# A minibinder against the helical face of a RelE/ParE toxin

The surface this binder covers is formed by two helices and the adjoining edge of a beta sheet. Leucine, valine, phenylalanine and methionine make a nonpolar patch there, with glutamines, asparagines and charged side chains around it. The target is a RelE/ParE family toxin from a type II toxin-antitoxin system of an unclassified Salinisphaera. All structures and binding outcomes described here come from computation, not measurement.

Target sequence: MIYNVYLRRAAERDVVEAQQWYEQQQAGLAAEFNAEFNALMDRLAEAPFLYPQKYRGVRRAVLRRFPFLIWYQVQESRITILACTHGKANPIKLPSRLR

Starting binder, 94 residues: MKAIEEAYREAMADFEEILESGSDNESVRYDIKFEATLLMIRAKALYRELRRNPGSPDGRRIARRLRELLNSEEVKRLLREYRRIKREYEEEED

Structure prediction before any mutation:
């Protein structure tokens, strides 16, 4: 079964900010980040339970080449991406963003 | 010159519309939005450089690259796909 992947507006903003930051660091990095993000979304759509739960039904996936964590939920045939956070970001604020 | 500035403004408006599309809570076509973001970032960088050196040999080279980007198959394909999705979405809302 293939799951539909949706991003919350907050998660969209997270990705847009990462794209902007990476392209400022080096031309072409935003495209690489984008490709890895989309590839992960494809993997989640096919295998939504691949990554373990970390907090009350919220699962955490990781990007391979970029230090970013992808927080998501699975509900029937739908995956909701709640946040895309830098791996060294402050985890104290994370629970409020995942609601 | 004026033609490239007009093309740039039109493309930016199209990309911004894509980024604002979808429901307030969730995005259905994140891949389209992220591609639009990437193209917008690239176009803005080229346009900024063009504005700094408009008449120089470097400025003419930058203008050519910007024109090539704005007329690229990537941009055309993105806009066609978005317009298709927008039309379908409007038909479902009505």
């Amino acid at each position: 079964m293939i799951y539909n992947v949706y991003l919350r507006r907050a998660a969209e903003r997270d990705v847009v900010e990462a794209q902007q930051w990476y392209e400022q660091q080096q031309a072409g990095l935003a495209a690489e980040f984008n490709a890895e993000f989309n590839a992960l979304m494809d993997r989640l759509a096919e295998a939504p339970f691949l990554y373990p739960q970390k907090y009350r039904g919220v699962r955490r996936a990781v990007l391979r080449r970029f230090p970013f964590l992808i927080w998501y939920q699975v509900q029937e045939s739908r995956i909701t991406i709640l946040a895309c956070t830098h791996g060294k970001a402050n985890p104290i604020k994370l629970p409020s963003r995942l609601r | 010159m004026k033609a490239i500035e007009e093309a740039y403004r039109e493309a930016m408006a199209d990309f911004e519309e894509i980024l604002e599309s979808g429901s307030d809570n969730e995005s259905v076509r994140y891949d389209i939005k992220f591609e639009a973001t990437l193209l917008m970032i690239r176009a803005k960088a080229l346009y900024r450089e063009l504005r700094r050196n408009p008449g120089s040999p470097d400025g003419r080279r930058i203008a050519r690259r910007l024109r090539e980007l704005l007329n690229s198959e990537e941009v055309k394909r993105l806009l066609r796909e978005y317009r298709r999705i927008k039309r379908e979405y409007e038909e479902e809302e009505d």

The binder lays its second helix along this surface, while the preceding loop reaches toward the sheet. Each design adds mutations to the baseline, meaning the best binder so far, and is compared with it. Mutated residues always belong to the binder.

## The loop and the flanks of the contact helix

The first design changes glutamate 20 to lysine, glutamate 26 to leucine and valine 28 to threonine. Glu20, in helix 1, grazes target Arg9; Glu26, in the loop, forms a salt bridge with target Arg78; and Val28, in helix 2, rests on target Tyr6. The combination is computed to be strongly unfavorable, with no reliable bound arrangement. Losing a charge pair and making a nonpolar contact more polar could both contribute, but their effects cannot be separated.

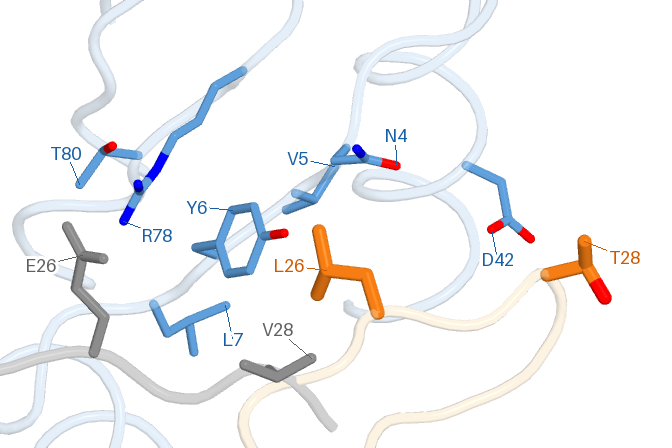
Glutamate 26 to leucine and valine 28 to threonine, overlaid on the baseline pose near target Tyr6 and Arg78, with old side chains gray, new ones orange and target residues blue. Only one of the repeated predictions is pictured each time, with dashes for its possible hydrogen bonds; some don't hold up in repeat predictions, and the text doesn't count them.

Next, glutamate 35 goes to arginine in helix 2, where the original side chain only brushes target Asn34. This single mutation is computed to be highly unfavorable, and the binder can no longer be placed with confidence. So faint a contact does not explain so large an effect.

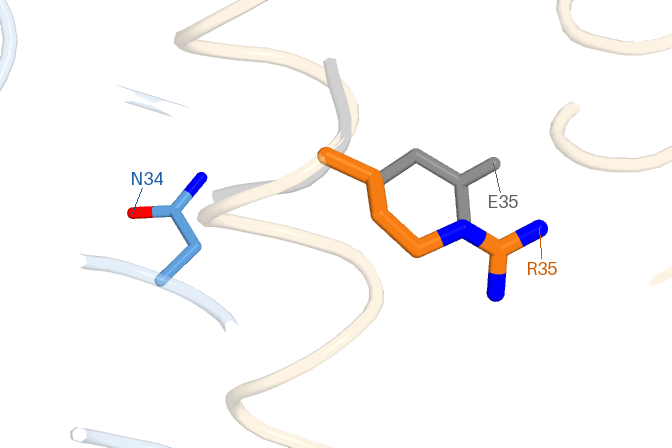
Glutamate 35 to arginine, beside target Asn34.

Leucine 38 to glycine removes a helix 2 side chain that lies against target Ala30 and Ala31. The result is computed to be very unfavorable, without a dependable pose. Small alanines probably need a sizable partner to cover them, and glycine may also loosen the binder's helix.

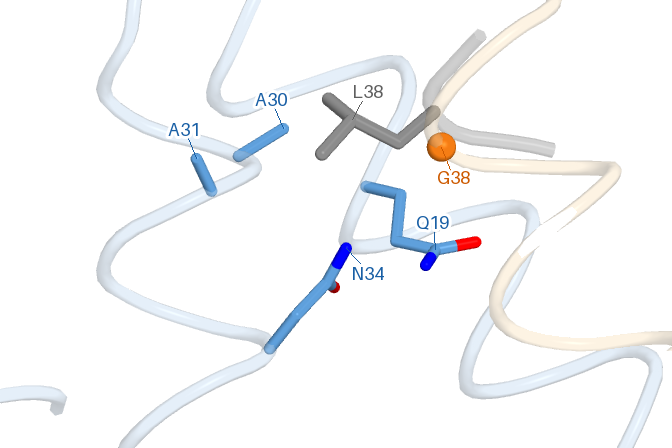
Leucine 38 to glycine, with target Gln19, Ala30, Ala31 and Asn34.

Back in helix 1, glutamate 20 to tryptophan replaces the residue that skims target Arg9. It is computed to be strongly unfavorable and yields no convincing complex. The bulky ring or the lost negative charge might be responsible, though the contacts offer little explanation.

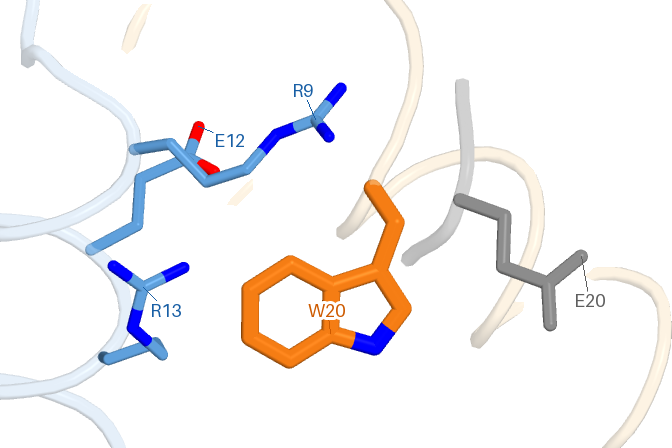
Glutamate 20 to tryptophan, near target Arg9, Glu12 and Arg13.

## The nonpolar center and its surroundings

One design combines leucine 19 to tryptophan, glutamate 26 to aspartate and threonine 37 to leucine. Leu19, in helix 1, just reaches target Arg9, Glu26 pairs with target Arg78, and Thr37, in helix 2, sits against target Val16 and Gln19. Together they are computed to be very unfavorable, leaving the binding mode uncertain. The shorter acid may fall short of its partner, or either larger side chain may crowd its neighbors.

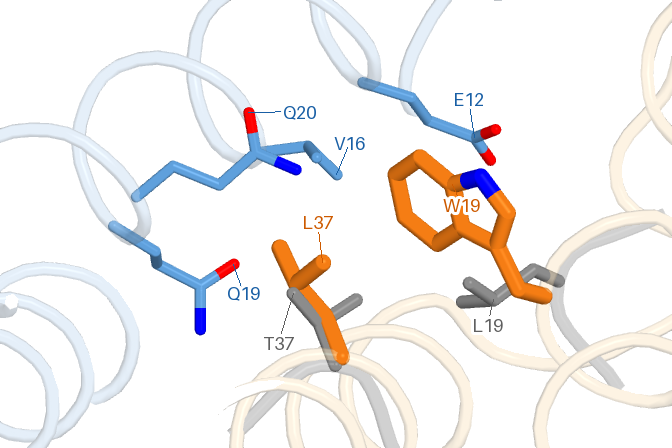
Threonine 37 to leucine and leucine 19 to tryptophan, overlaid on the baseline pose with target Glu12, Val16, Gln19 and Gln20.

Another takes aspartate 24 to tryptophan, lysine 33 to arginine and phenylalanine 34 to serine. Asp24, in the loop, has no consistent partner, and Lys33 forms a salt bridge with target Glu12. Phe34 nestles among target Leu7, Glu12, Val15, Val16 and Phe37, with a backbone hydrogen bond to target Gln19. This set is computed to be highly unfavorable, and no trustworthy pose emerges. Serine cannot fill the space of the ring, which makes it the likeliest cause, although it is not tested alone.

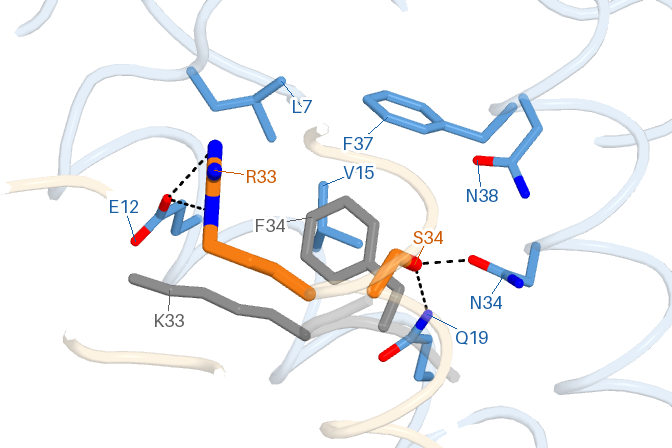
Phenylalanine 34 to serine and lysine 33 to arginine, with target residues including Leu7, Glu12, Val15 and Phe37.

Glutamate 20 to lysine returns alongside serine 23 to alanine and leucine 38 to alanine. Glu20 lightly touches target Arg9, loop residue Ser23 makes a backbone hydrogen bond to that arginine, and Leu38 covers target Ala30 and Ala31. The design is computed to be strongly unfavorable and lacks a credible docking position. Alanine suits a helix, so any harm done at position 38 more plausibly reflects lost packing than lost helicity.

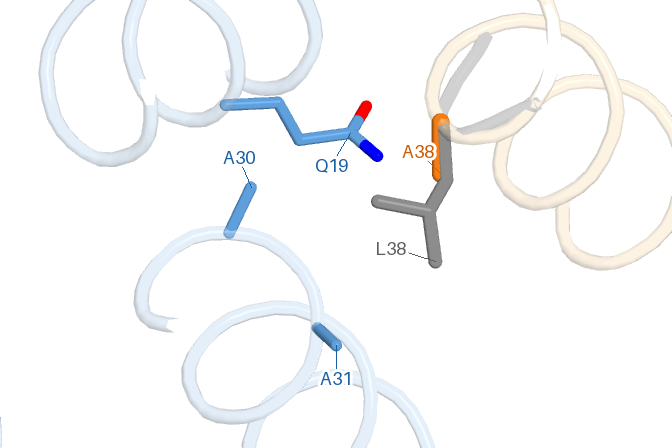
Leucine 38 to alanine, overlaid on the baseline pose beside target Gln19, Ala30 and Ala31.

Within helix 2, valine 28 to proline accompanies phenylalanine 34 to arginine and threonine 37 to asparagine. On the target, Val28 meets Tyr6, Phe34 fills the site around Leu7 and Val15, and Thr37 meets Val16 and Gln19. These mutations are computed to be unfavorable, and the complex is poorly defined. Putting a charge into a largely nonpolar site is probably costly, while proline and asparagine may disturb the helix.

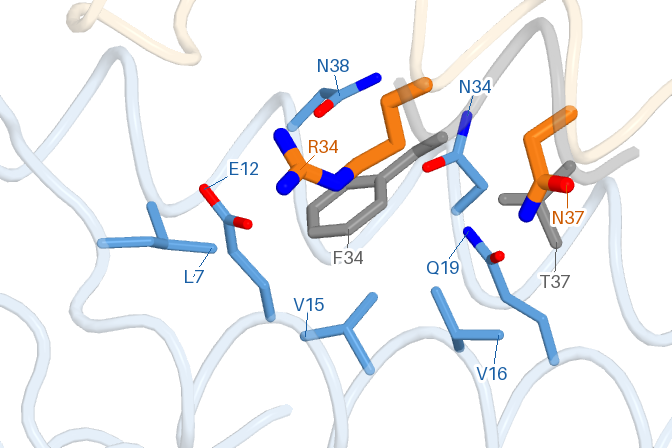
Phenylalanine 34 to arginine and threonine 37 to asparagine, with target residues including Leu7, Val15, Val16 and Gln19.

The next design changes glutamate 26 to aspartate, tyrosine 30 to serine and isoleucine 41 to leucine. Glu26 pairs with target Arg78. In helix 2, Tyr30 lies across target Val5, Leu7, Phe37 and Met41, and Ile41 contacts target Gln19, Gln20 and Glu23. The outcome is computed to be very unfavorable, with no secure placement. Loss of the tyrosine's broad packing surface seems the most likely reason, but the other mutations may share in it.

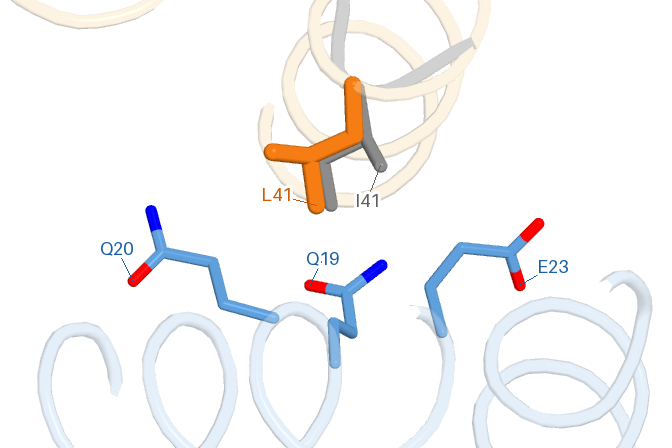
Isoleucine 41 to leucine, overlaid on the baseline pose with target Gln19, Gln20 and Glu23.

## The charged rim and neighboring positions

Glutamate 26 to arginine, on its own, reverses the charge of the residue paired with target Arg78. The reversal is computed to be strongly unfavorable, and the pose becomes unreliable. A positive side chain is plausibly repelled here, since target Arg8 lies nearby as well. The starting binder remains the baseline.

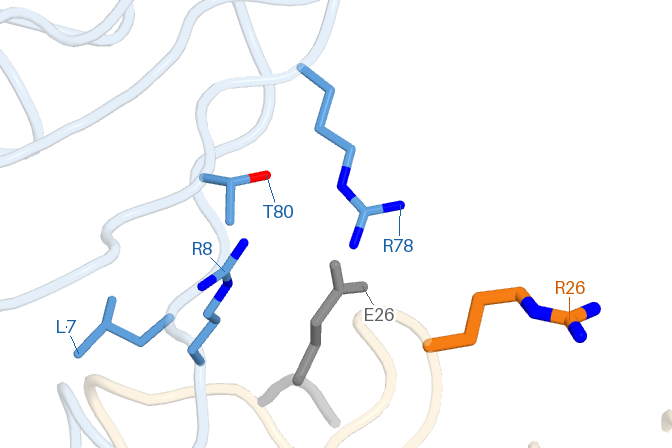
Glutamate 26 to arginine, overlaid on the baseline pose near target Leu7, Arg8, Arg78 and Thr80.

Aspartate 31 to arginine reverses a charge in helix 2, at a position with no lasting target contact. This mutation is computed to be favorable and enters the baseline. Arg31 lies along target Asn38 and forms a salt bridge with target Asp42, while binder Leu38 gains contact with target Gln19 and Asn34. Arginine apparently supplies both the reach and the charge that this acidic part of the rim calls for.

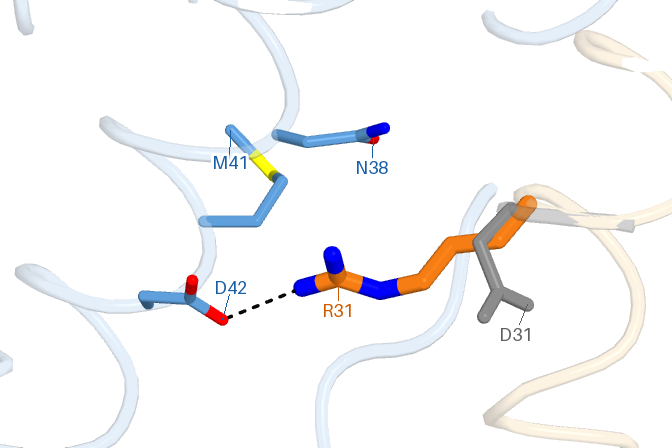
Aspartate 31 to arginine, with target Asn38, Met41 and Asp42.

Alanine 3 to glutamate alters the start of helix 1, which does not engage the target. The effect is computed to be essentially neutral, and the mutation is not kept. Glu3 finds no partner either, which probably accounts for the result. Binder Leu38 loses its contact with target Gln19 at no evident cost.

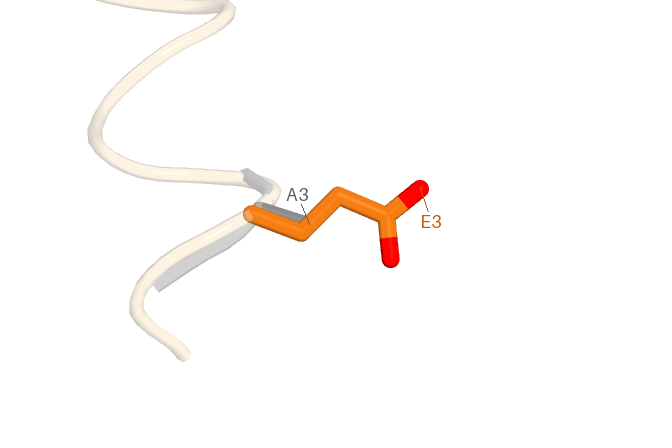
Alanine 3 to glutamate, with no target residue close enough to draw.

Serine 21 to valine is then combined with tyrosine 30 to aspartate and phenylalanine 34 to leucine. Ser21, in the loop, grazes target Arg9, while the two rings share the nonpolar patch around target Leu7 and Phe37. Computed to be highly unfavorable, this design has no well-defined bound position. Burying an acid and shrinking the neighboring side chain would both be expected to weaken the center of the interface.

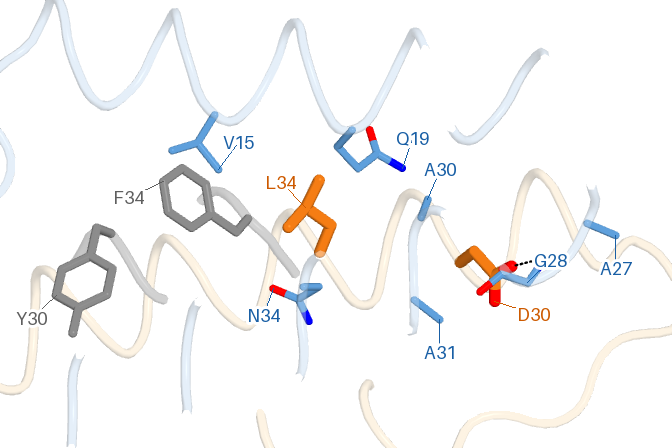
Phenylalanine 34 to leucine and tyrosine 30 to aspartate, with target residues including Val15, Gln19, Ala30 and Asn34.

In the loop, serine 21 goes to glycine, aspartate 24 to alanine and glutamate 26 to glutamine. Their contacts in the current baseline are all glancing: Ser21 with target Arg9, Asp24 with target Tyr6 through Arg9 and Arg78, and Glu26 with target Tyr6. The design is computed to be about level with the baseline and is set aside. Gly21 and Ala24 have no steady partners, and Gln26 still brushes target Tyr6. The salt bridge to target Arg78 is already absent from this baseline, so there may be little to lose.

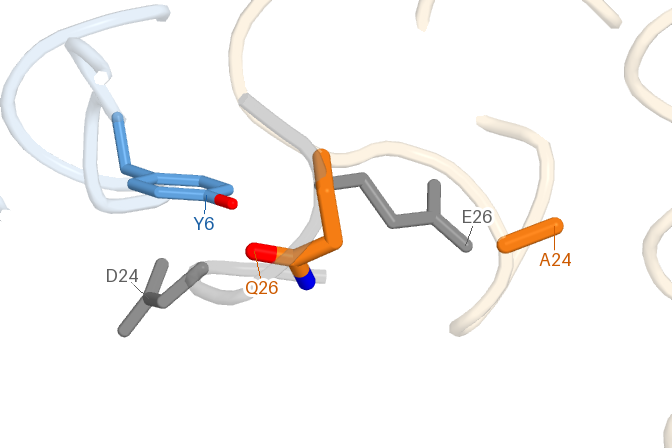
Aspartate 24 to alanine and glutamate 26 to glutamine near target Tyr6, with the baseline binder overlaid on the new pose.

## Along the target's first helix

Threonine 37 to valine comes with isoleucine 85 to phenylalanine and tyrosine 89 to leucine. Thr37 rests against target Val16 and Gln19, whereas the other two, in helix 4, have no persistent target contact. The combination is computed to be favorable, and all three mutations are carried forward.

Val37 keeps the same partners, and the helix 4 residues stay out of the interface. Elsewhere, binder Ser27 gains a hydrogen bond to target Glu12, binder Val28 settles against target Tyr6, and binder Leu38 loses touch with target Gln19. Exchanging a hydroxyl for a methyl may better suit target Val16, but an effect of helix 4 on the binder's own packing cannot be excluded.

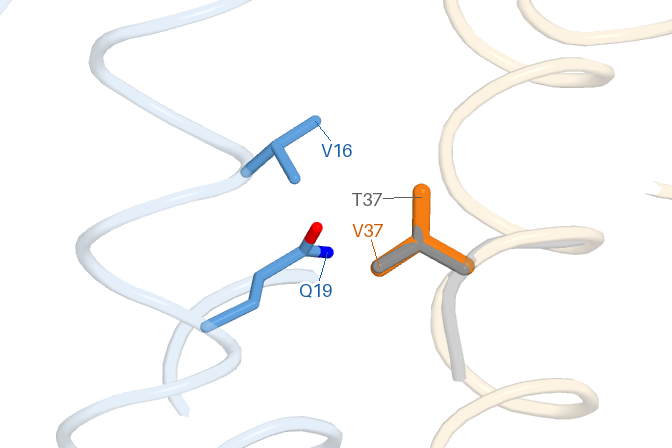
Threonine 37 to valine, against target Val16 and Gln19.

Farther along helix 2, a design changes isoleucine 41 to leucine, arginine 42 to alanine and alanine 45 to arginine. Ile41 lies against target Gln19, Gln20 and Glu23, and the other two have no regular partners. This set is computed to be favorable and becomes the baseline.

Leu41 retains those contacts. Arg45 forms a salt bridge with target Glu23, hydrogen bonds to its backbone and leans on target Ala27. Binder Phe34 regains its backbone hydrogen bond to target Gln19, while hydrogen bonds are lost from the backbones of binder Ser21 and Gly22 to target Arg9, and from binder Ser27 to target Glu12. The new arginine is an appealing explanation because it extends the interface to the end of the target helix, although no design isolates it.

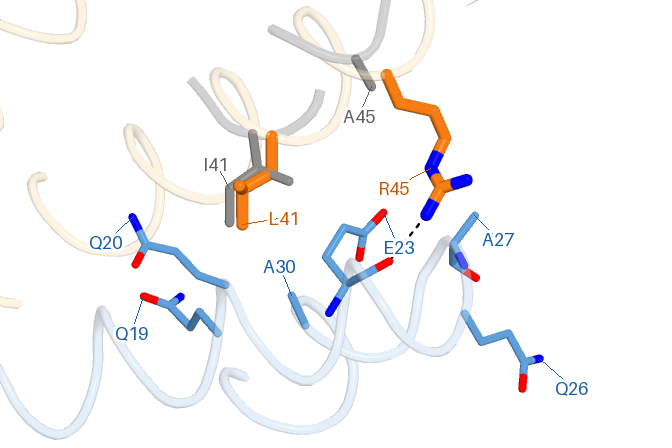
Isoleucine 41 to leucine and alanine 45 to arginine, with target residues including Gln19, Gln20, Glu23 and Ala27.

## The aromatic contacts

Tyrosine 30 to tryptophan and phenylalanine 34 to tryptophan are joined by leucine 41 to isoleucine. The existing rings cover the patch around target Leu7 and Phe37, and Leu41 meets target Gln19, Gln20 and Glu23. The change is computed to be unfavorable and is not retained.

Trp30 gains target Asn38 but gives up Val5. Trp34 reaches target Asn34 and hydrogen bonds to target Asn38, while losing target Val16 and the backbone bond to Gln19. Ile41 also loses target Gln19, and binder Arg45 leaves target Ala27, although binder Asp24 gains a hydrogen bond to the backbone of target Arg9. The larger rings may shift the helix, trading nonpolar packing for more polar contacts, and the reversion at 41 may contribute.

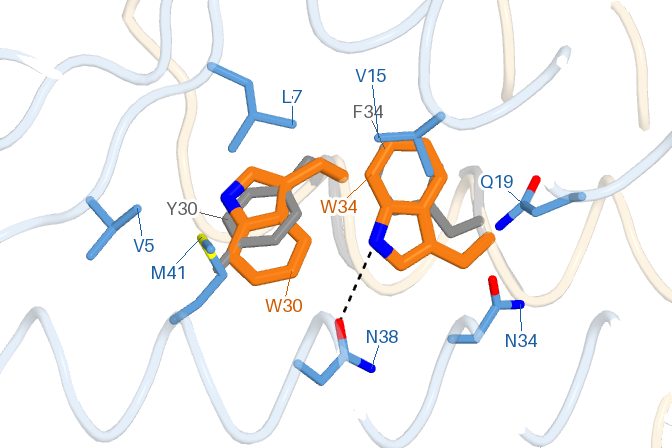
Phenylalanine 34 to tryptophan and tyrosine 30 to tryptophan, with target residues including Leu7, Val15, Asn38 and Met41.

Another design takes asparagine 25 to glycine, phenylalanine 34 to tyrosine and leucine 38 to glutamine. Asn25, in the loop, rests on target Tyr6, Phe34 occupies the nonpolar center, and Leu38 covers target Ala30, Ala31 and Asn34. It is computed to be strongly unfavorable, with no reliable complex, so the baseline stands. Adding polar groups at two packing positions probably carries a desolvation cost, and glycine may also slacken the loop.

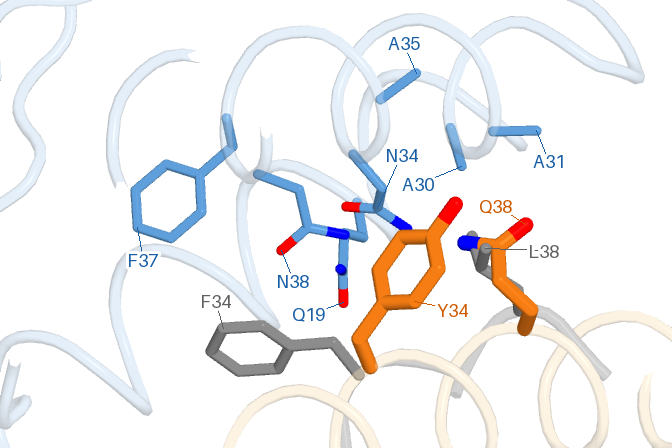
Phenylalanine 34 to tyrosine and leucine 38 to glutamine, with target residues including Ala30, Ala31, Asn34 and Phe37.

## The whole interface

The best design carries Arg31, Val37, Leu41, Ala42, Arg45, Phe85 and Leu89. It is computed to be far more favorable than the starting binder, and its interface is predicted with confidence.

Final binder: MKAIEEAYREAMADFEEILESGSDNESVRYRIKFEAVLLMLAAKRLYRELRRNPGSPDGRRIARRLRELLNSEEVKRLLREYRRFKRELEEEED

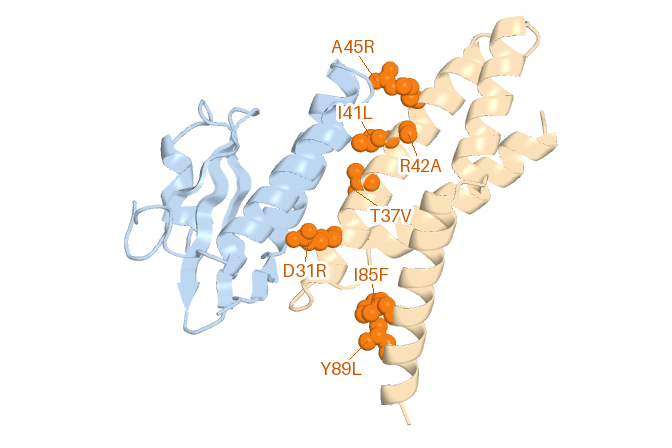
The final complex, with the target pale blue, the binder pale orange and side chains that differ from the start as orange spheres.

The predictions favor a binder helix with a nonpolar face and positive charges around it. Tyr30 and Phe34 cover the patch around target Leu7 and Phe37, and Leu38 covers target Ala30 and Ala31. Medium-sized aliphatic residues, Val37 and Leu41, follow the target helix from Val16 to Glu23. Long basic side chains meet the target's acids: Arg31 with Asp42, Lys33 with Glu12, and Arg45 with Glu23. Only Arg31 shows its benefit as a single mutation, and Lys33 also sits near the like charge of target Arg9.

Positive charge appears useful where an acid can answer it, since arginine at binder position 26 or 35 is strongly disfavored. The predictions also argue against removing the side chain at 38 or placing tryptophan at 20. Every design that alters Tyr30 or Phe34 fares worse, though always with other mutations present, so the favored course is to keep those rings and seek additional contacts at the target's acidic rim.